# A nanobody against a Eubacteriales HPr domain

The starting design is a nanobody that sits across a helical patch of its target, an HPr domain-containing protein from Eubacteriales. CDR1 and CDR2 gather around a target phenylalanine, the framework covers nearby hydrophobic side chains, and CDR3 reaches over to the neighbouring strands.

Target sequence: MISVKIRIDSVDKVKKFSSIITKENLNCELVEGVYILDAKSIMGIFSLDLTKPIQLNIHSDDKEILNKLQDFIVNE

Starting nanobody: EVQLVESGGGLVQPGRSLTLSCAASGFTFGIRAMGWYRQAPGKQRELVAAINSRLTDYADSVKGRFTISRDNAKNSIYLQMNSLRPEDTALYYCAAGDIRRDPIYWGQGTQVTVSS

Structure prediction before any mutation:
């Protein structure tokens, strides 16, 4: 499992992120506190506090996916 | 035990406008996102518009014609639908997202029919 922090604080970022997750058919989750949400749901994403970095858990060992998500990854 | 009640659907001619309303009631604590989905006969339910405190998102097919808005004091959202086309004919559902729950809450739907 790969865990990173991401920032998706605009509609364009949300749509690009969602497109990548769907196209790659990734099994991943977004985490806020104790709550875990499916990363493929626009309504789920819109339910998060998008003003802050969000933890993304990717259930894959393929680190090449991080290159595709590079524009969203932050070190906060 | 959140309830979503849609209203404002009906039969209209192409090129006309409608406004849909959705009121959320019950314990709405934790709802940050609301939106509209639609399902035409023989098609899958699709997102039409979504809104939270900062962002709005629209399906490409409705951009420039539909506008989502929210009244937080009334726990309500609205969908202003302008320049309606026959392909907008569908059952329109209100939806609400709550971080504590997966899946989202759904309304019963309100029918919109665009026909001469």
């Amino acid at each position: 499992m790969i865990s990173v922090k991401i920032r998706i604080d605009s509609v364009d970022k949300v749509k690009k992120f969602s497109s990548i997750i769907t196209k790659e058919n990734l099994n991943c989750e977004l985490v806020e506190g104790v709550y875990i949400l499916d990363a493929k749901s626009i309504m789920g994403i819109f339910s998060l506090d998008l003003t802050k970095p969000i933890q993304l858990n990717i259930h894959s060992d393929d680190k090449e996916i991080l290159n595709k998500l590079q524009d969203f990854i932050v070190n906060e | 035990e959140v309830q979503l009640v849609e209203s404002g659907g009906g039969l209209v001619q192409p090129g006309r406008s409608l406004t849909l309303s959705c009121a959320a009631s019950g314990f709405t604590f934790g709802i940050r996102a609301m939106g509209w989905y639609r399902q035409a006969p023989g098609k899958q339910r699709e997102l039409v518009a979504a809104i939270n405190s900062r962002l709005t998102d629209y399906a490409d097919s409705v951009k420039g014609r539909f506008t989502i808005s929210r009244d937080n004091a009334k726990n309500s959202i609205y969908l202003q639908m302008n320049s309606l086309r026959p392909e907008d004919t569908a059952l329109y559902y209100c939806a609400a997202g709550d971080i504590r729950r997966d899946p989202i809450y759904w309304g019963q739907g309100t029918q919109v029919t665009v026909s001469s």

All structures and binding outcomes here come from computation, and none has been measured. Numbering runs sequentially along each chain, without an antibody scheme.

Target F46 is surrounded by binder A33, A50, N52, L55 and D57, while target M43 lies against binder Y37 and I104. Two salt bridges flank this centre, from binder R32 to target E32 and from binder D57 to target K15. Each variant is compared with the parent sequence, meaning the best design up to that point.

## The rim of the interface

With R100->W, predicted affinity falls sharply. The CDR3 arginine rests on target Y35, whereas the tryptophan variant cannot be placed reliably on the target. A rigid indole may fit this edge less well than a flexible chain, but there are no dependable new contacts to confirm it.

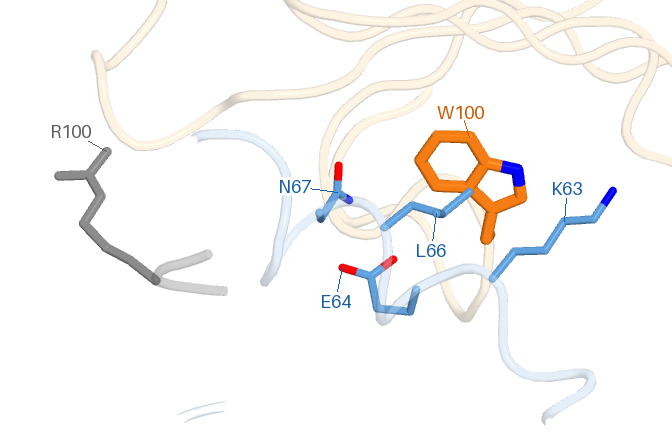
R100->W with the old binder overlaid on the new pose, showing the old side chain in gray, the new one in orange and target K63, E64, L66 and N67 in blue. Only one of the repeated predictions is pictured each time, with dashes for its possible hydrogen bonds; the discussion ignores those that don't recur across predictions.

The pair Y58->G/D102->I is predicted to diminish binding. In the parent sequence, the backbone of binder Y58 hydrogen-bonds to target K15, and binder D102 grazes target D38. Glycine could loosen that backbone, and isoleucine removes a polar group from CDR3. The new pose is uncertain, and neither edit can be blamed alone.

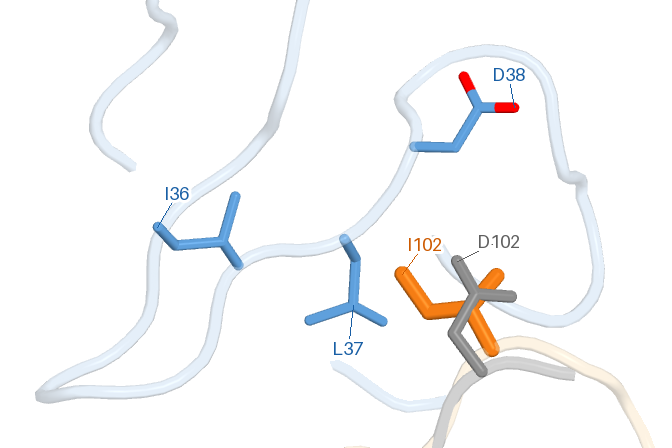
D102->I beside target I36, L37 and D38.

## The surface facing target M43 and F46

A33->M makes the modelled interface deteriorate badly. Binder A33 lies directly against the ring of target F46, and with methionine no dependable pose emerges. Although methionine is hydrophobic, the space probably holds little more than a methyl group.

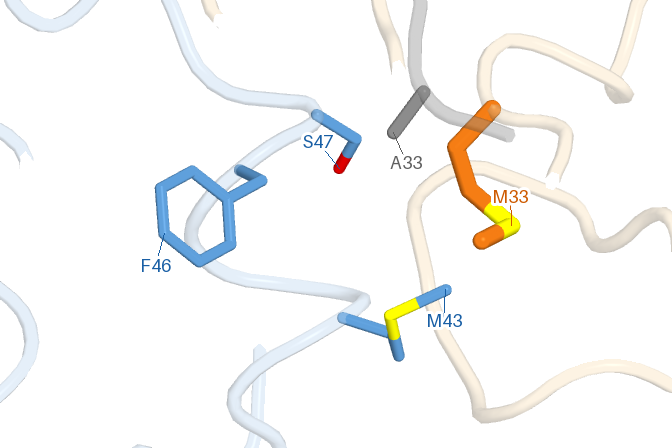
A33->M with target M43, F46 and S47.

Predicted affinity also drops steeply with G35->I. Binder G35 only brushes target M43, and the variant has no settled binding mode. The absence of a side chain may be what leaves room for the methionine, or a branched residue may disturb the nanobody's own packing.

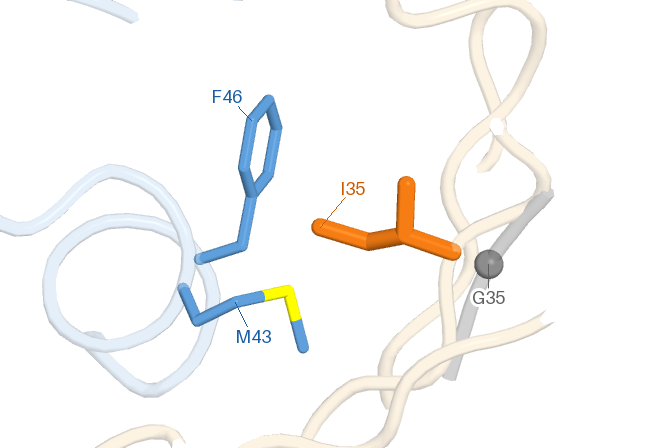
G35->I near target M43 and F46, with the old binder overlaid on the new pose.

A33->Y/L55->I is predicted to diminish binding greatly. Both original residues touch target F46, and binder L55 also meets target S10 and V11. The new arrangement is too uncertain to read. Crowding at binder position 33 would agree with the methionine result, although the altered branching at 55 could contribute.

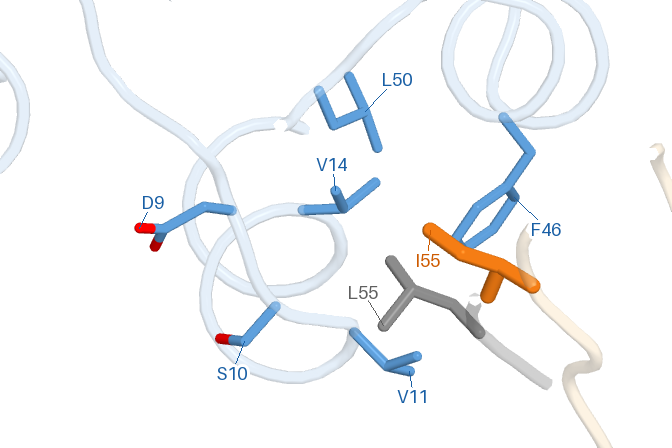
L55->I among target D9, S10, V11, V14, F46 and L50.

## Between the target's helix and strands

D98->T leaves predicted affinity essentially unchanged. Binder D98 skims target S47, and threonine is similarly marginal against target L37 and S47. Next door, binder I99 trades a contact with target E32 for one with S47. Position 98 appears to contribute little with either side chain, and the starting design remains the parent sequence.

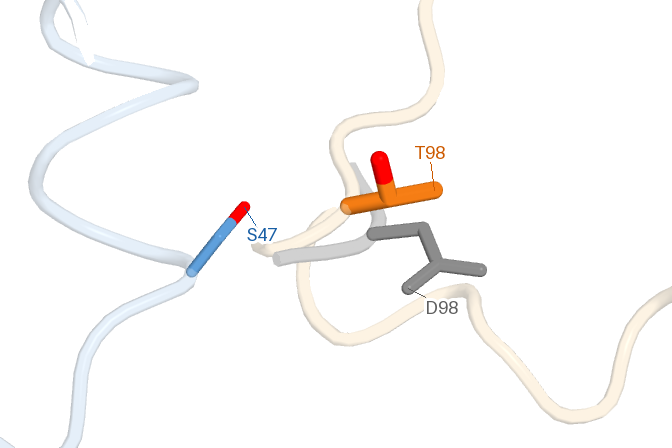
D98->T next to target S47.

With G97->H, predicted affinity rises. Glycine offers only a backbone hydrogen bond to target S47, while histidine packs against target L37, M43, G44 and S47 and also hydrogen-bonds to S47. The imidazole plausibly fills an empty space between helix and strand while satisfying a polar neighbour. Binder A33 and I99 also gain contact with target S47, though binder L55 lets go of target S10 and I99 of target E32. The edit is carried forward.

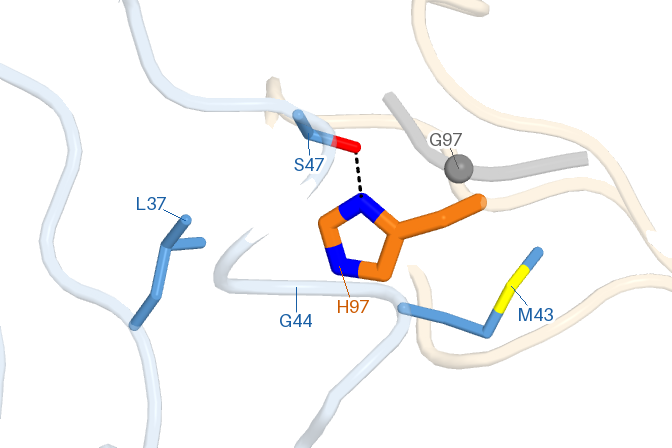
G97->H among target L37, M43, G44 and S47.

## Around target E32, Y35 and M43

R100->K makes no appreciable difference to predicted binding and is not kept. Lysine lies on target Y35 just as arginine does. Both are long, flexible and positive, so the guanidinium group itself seems dispensable.

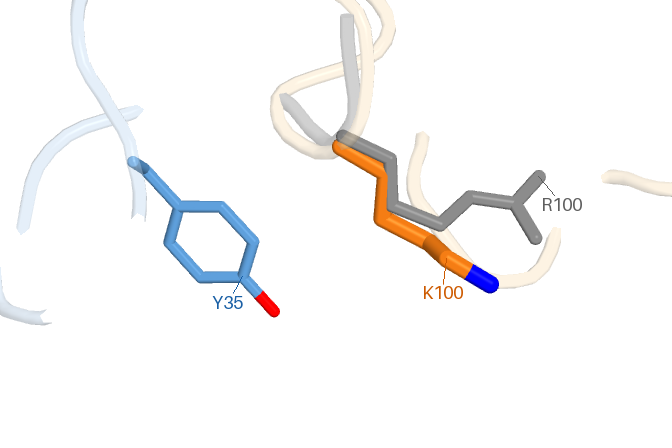
R100->K against target Y35.

The modelled interface deteriorates markedly with R32->Y/R100->E. Binder R32 pairs with target E32, packs against target S47 and hydrogen-bonds to its backbone, whereas tyrosine holds no consistent contact. Binder E100 still touches target Y35. Elsewhere, binder H97 loses target L37 and binder L55 regains target S10. Losing the R32 interactions is a likely cause, but the pair also makes the binder more negative near an acidic residue, and the two effects cannot be separated.

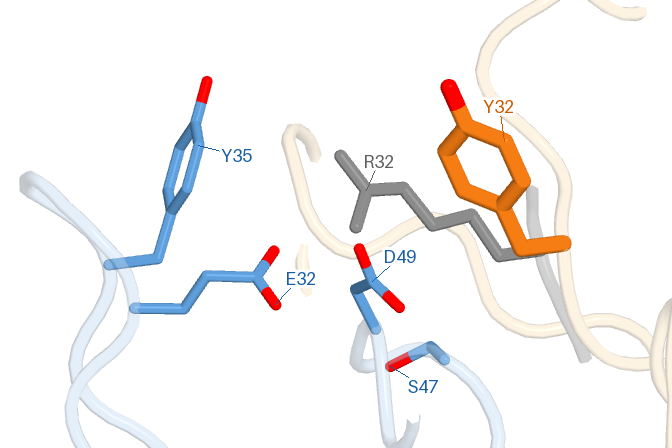
R32->Y with target E32, Y35, S47 and D49.

G30->N/I104->L is predicted to boost binding, and both edits enter the parent sequence. Binder position 30 has no stable target contact before or after, and leucine at 104 rests on target M43 as isoleucine does. Binder A33 loses its contact with target S47. Leucine may fit the methionine more comfortably, or asparagine may restrain CDR1, but the contacts do not explain the gain.

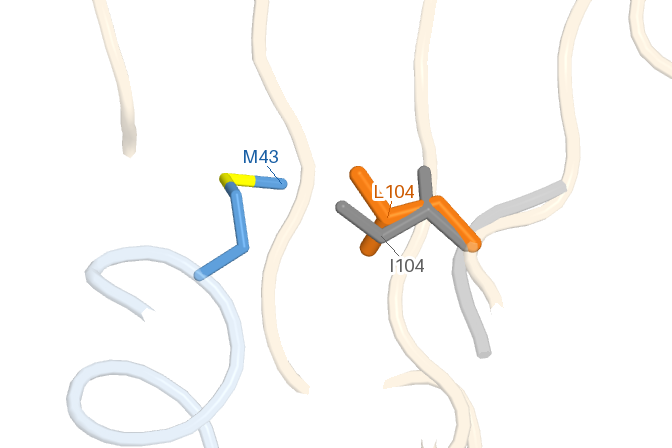
I104->L against target M43.

Predicted affinity falls a long way with R32->L. Leucine preserves the packing against target S47 but can make neither the hydrogen bond to its backbone nor the salt bridge to target E32. Binder H97 again loses target L37. Binder A33 regains target S47, and binder K63 no longer sits close to the like charge of target K15, yet these changes do not compensate. This single edit suggests that the charged, hydrogen-bonding tip is what matters at position 32.

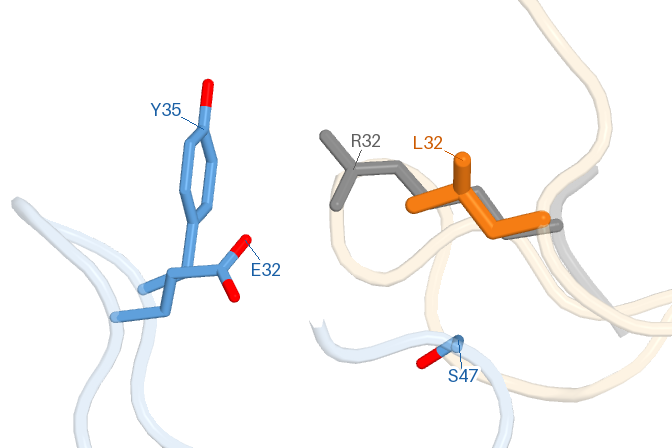
R32->L with target E32, Y35 and S47.

## The outer parts of the loops

R54->N/T56->I lowers predicted affinity. Binder R54 lies along target T51, which the shorter asparagine hardly reaches. Binder T56 has glancing contacts with target V11 and F46, and isoleucine retains only the first. Lost reach, or lost positive charge near the acidic target D9, may be responsible, though neither edit is tested alone.

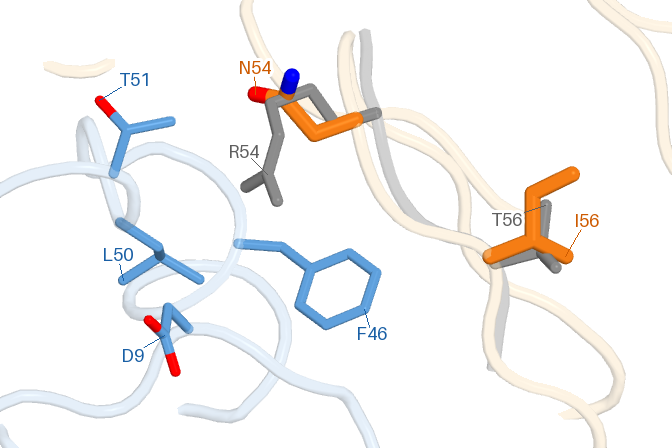
R54->N/T56->I near target D9, F46, L50 and T51.

With P103->L, the modelled interface improves, and this variant becomes the parent sequence. Neither residue engages the target consistently, and the only contact gained is between binder A33 and target S47. The effect is presumably indirect: removing proline's backbone constraint may let CDR3 settle differently.

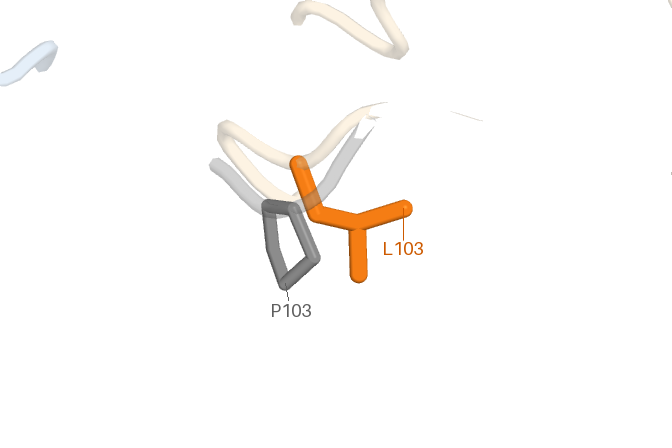
P103->L in the binder, with no target residue close enough to be drawn.

Predicted binding holds level with N30->S, so asparagine stays. In the current parent sequence, binder N30 just grazes target Y35, and serine has no regular partner. Binder L47, I99 and R100 pick up contacts with target M43, L48 and Y35 respectively, while binder A33 loses target S47. Extra peripheral contacts evidently need not raise predicted affinity.

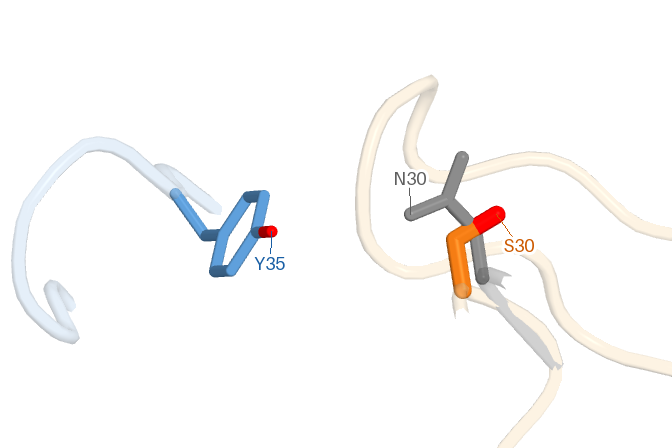
N30->S near target Y35.

## The central helix and target K15

A50->W/H97->Y is predicted to diminish binding severely. Binder A50 touches only target F46, whereas tryptophan spreads to target V11 and M43 as well. Meanwhile binder A33 and D57 lose their packing against target F46, and D57 also stops packing against target K15. Tyrosine at 97 keeps histidine's neighbours but lacks the hydrogen bond to target S47. New contacts from binder I99 and R100 to target L48 and Y35 do not make up for this. The indole probably pries apart the cluster around F46, although both edits may share the cost.

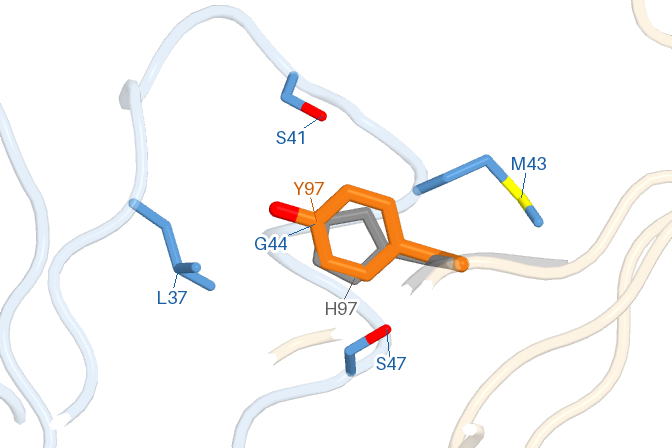
H97->Y among target L37, S41, M43, G44 and S47.

With H97->F alone, predicted affinity falls. Phenylalanine covers the same target residues, L37, M43, G44 and S47, but the hydrogen bond to S47 disappears. So does one that binder R54 makes to the backbone of target D9 in the parent sequence. An aromatic ring alone thus seems insufficient, and histidine's polarity or smaller size probably suits the site better.

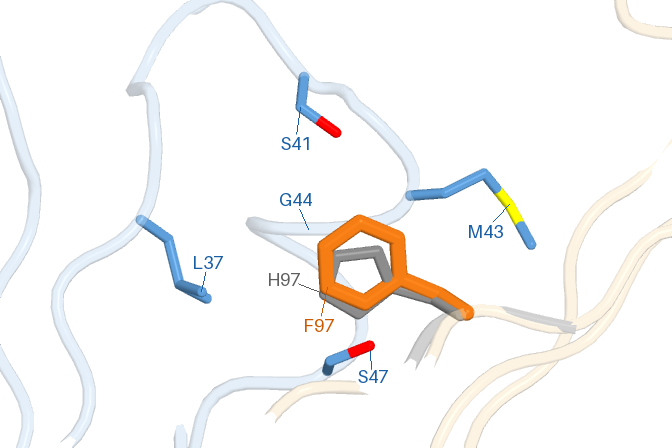
H97->F among target L37, S41, M43, G44 and S47.

Y58->Q leaves the modelled interface about as good as before and is not adopted. The hydrogen bond to target K15 comes from the binder's backbone, so it survives the exchange. Binder D60 gains a salt bridge to the same lysine without a clear benefit. The aromatic ring appears unnecessary here.

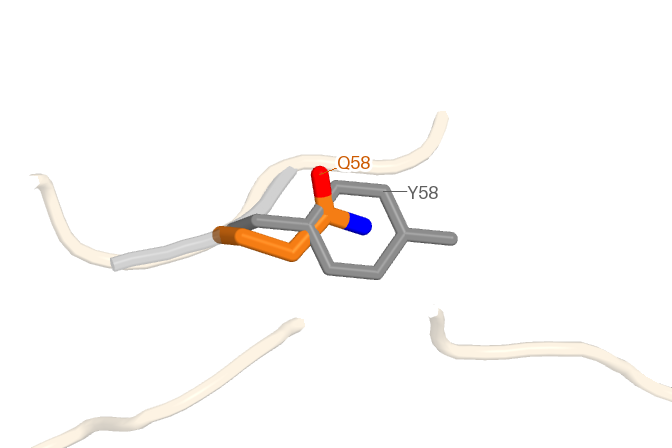
Y58->Q in the binder, with no target residue near enough to be drawn.

## The whole interface

The best design combines G30->N/G97->H/P103->L/I104->L. Its predicted affinity is far above that of the starting design, and its interface is modelled with confidence.

Final nanobody: EVQLVESGGGLVQPGRSLTLSCAASGFTFNIRAMGWYRQAPGKQRELVAAINSRLTDYADSVKGRFTISRDNAKNSIYLQMNSLRPEDTALYYCAAHDIRRDLLYWGQGTQVTVSS

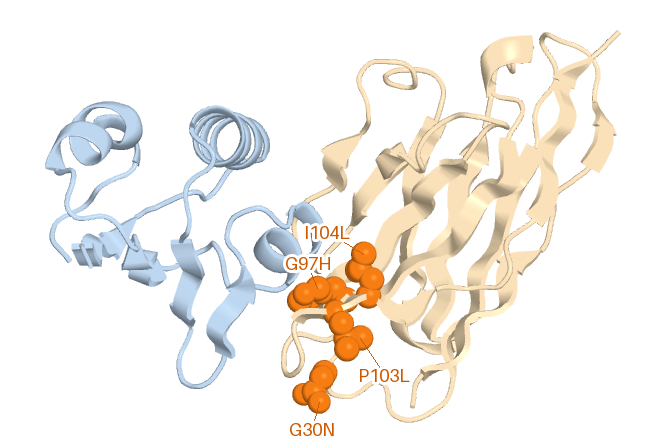
The final complex, with the target in pale blue, the binder in pale orange and the side chains that differ from the start as orange spheres.

The predictions favor a binder that leaves room for target F46 and M43. Small residues at binder A33, G35 and A50 appear to provide that space, with N52, L55 and D57 closing around the phenylalanine and Y37 and L104 meeting the methionine. Binder position 97 does accept a ring, and histidine is the best residue tried there, combining packing with a hydrogen bond to target S47.

Around this centre, the predictions favor arginine at binder position 32 for target E32 and the S47 backbone. The best design also retains binder D57 opposite target K15, R54 reaching target D9 and T51, and D102 hydrogen-bonded to the backbone of target D38, although no single edit tests these. Arginine or lysine serves at binder position 100, leucine is preferred to proline at 103, and positions 30, 58 and 98 tolerate the polar alternatives tried.

The changes to avoid, on these predictions, are added bulk at binder positions 33 and 35 and probably 50, an uncharged residue at 32, tryptophan at 100, and a ring at 97 that gives up the hydrogen bond to target S47.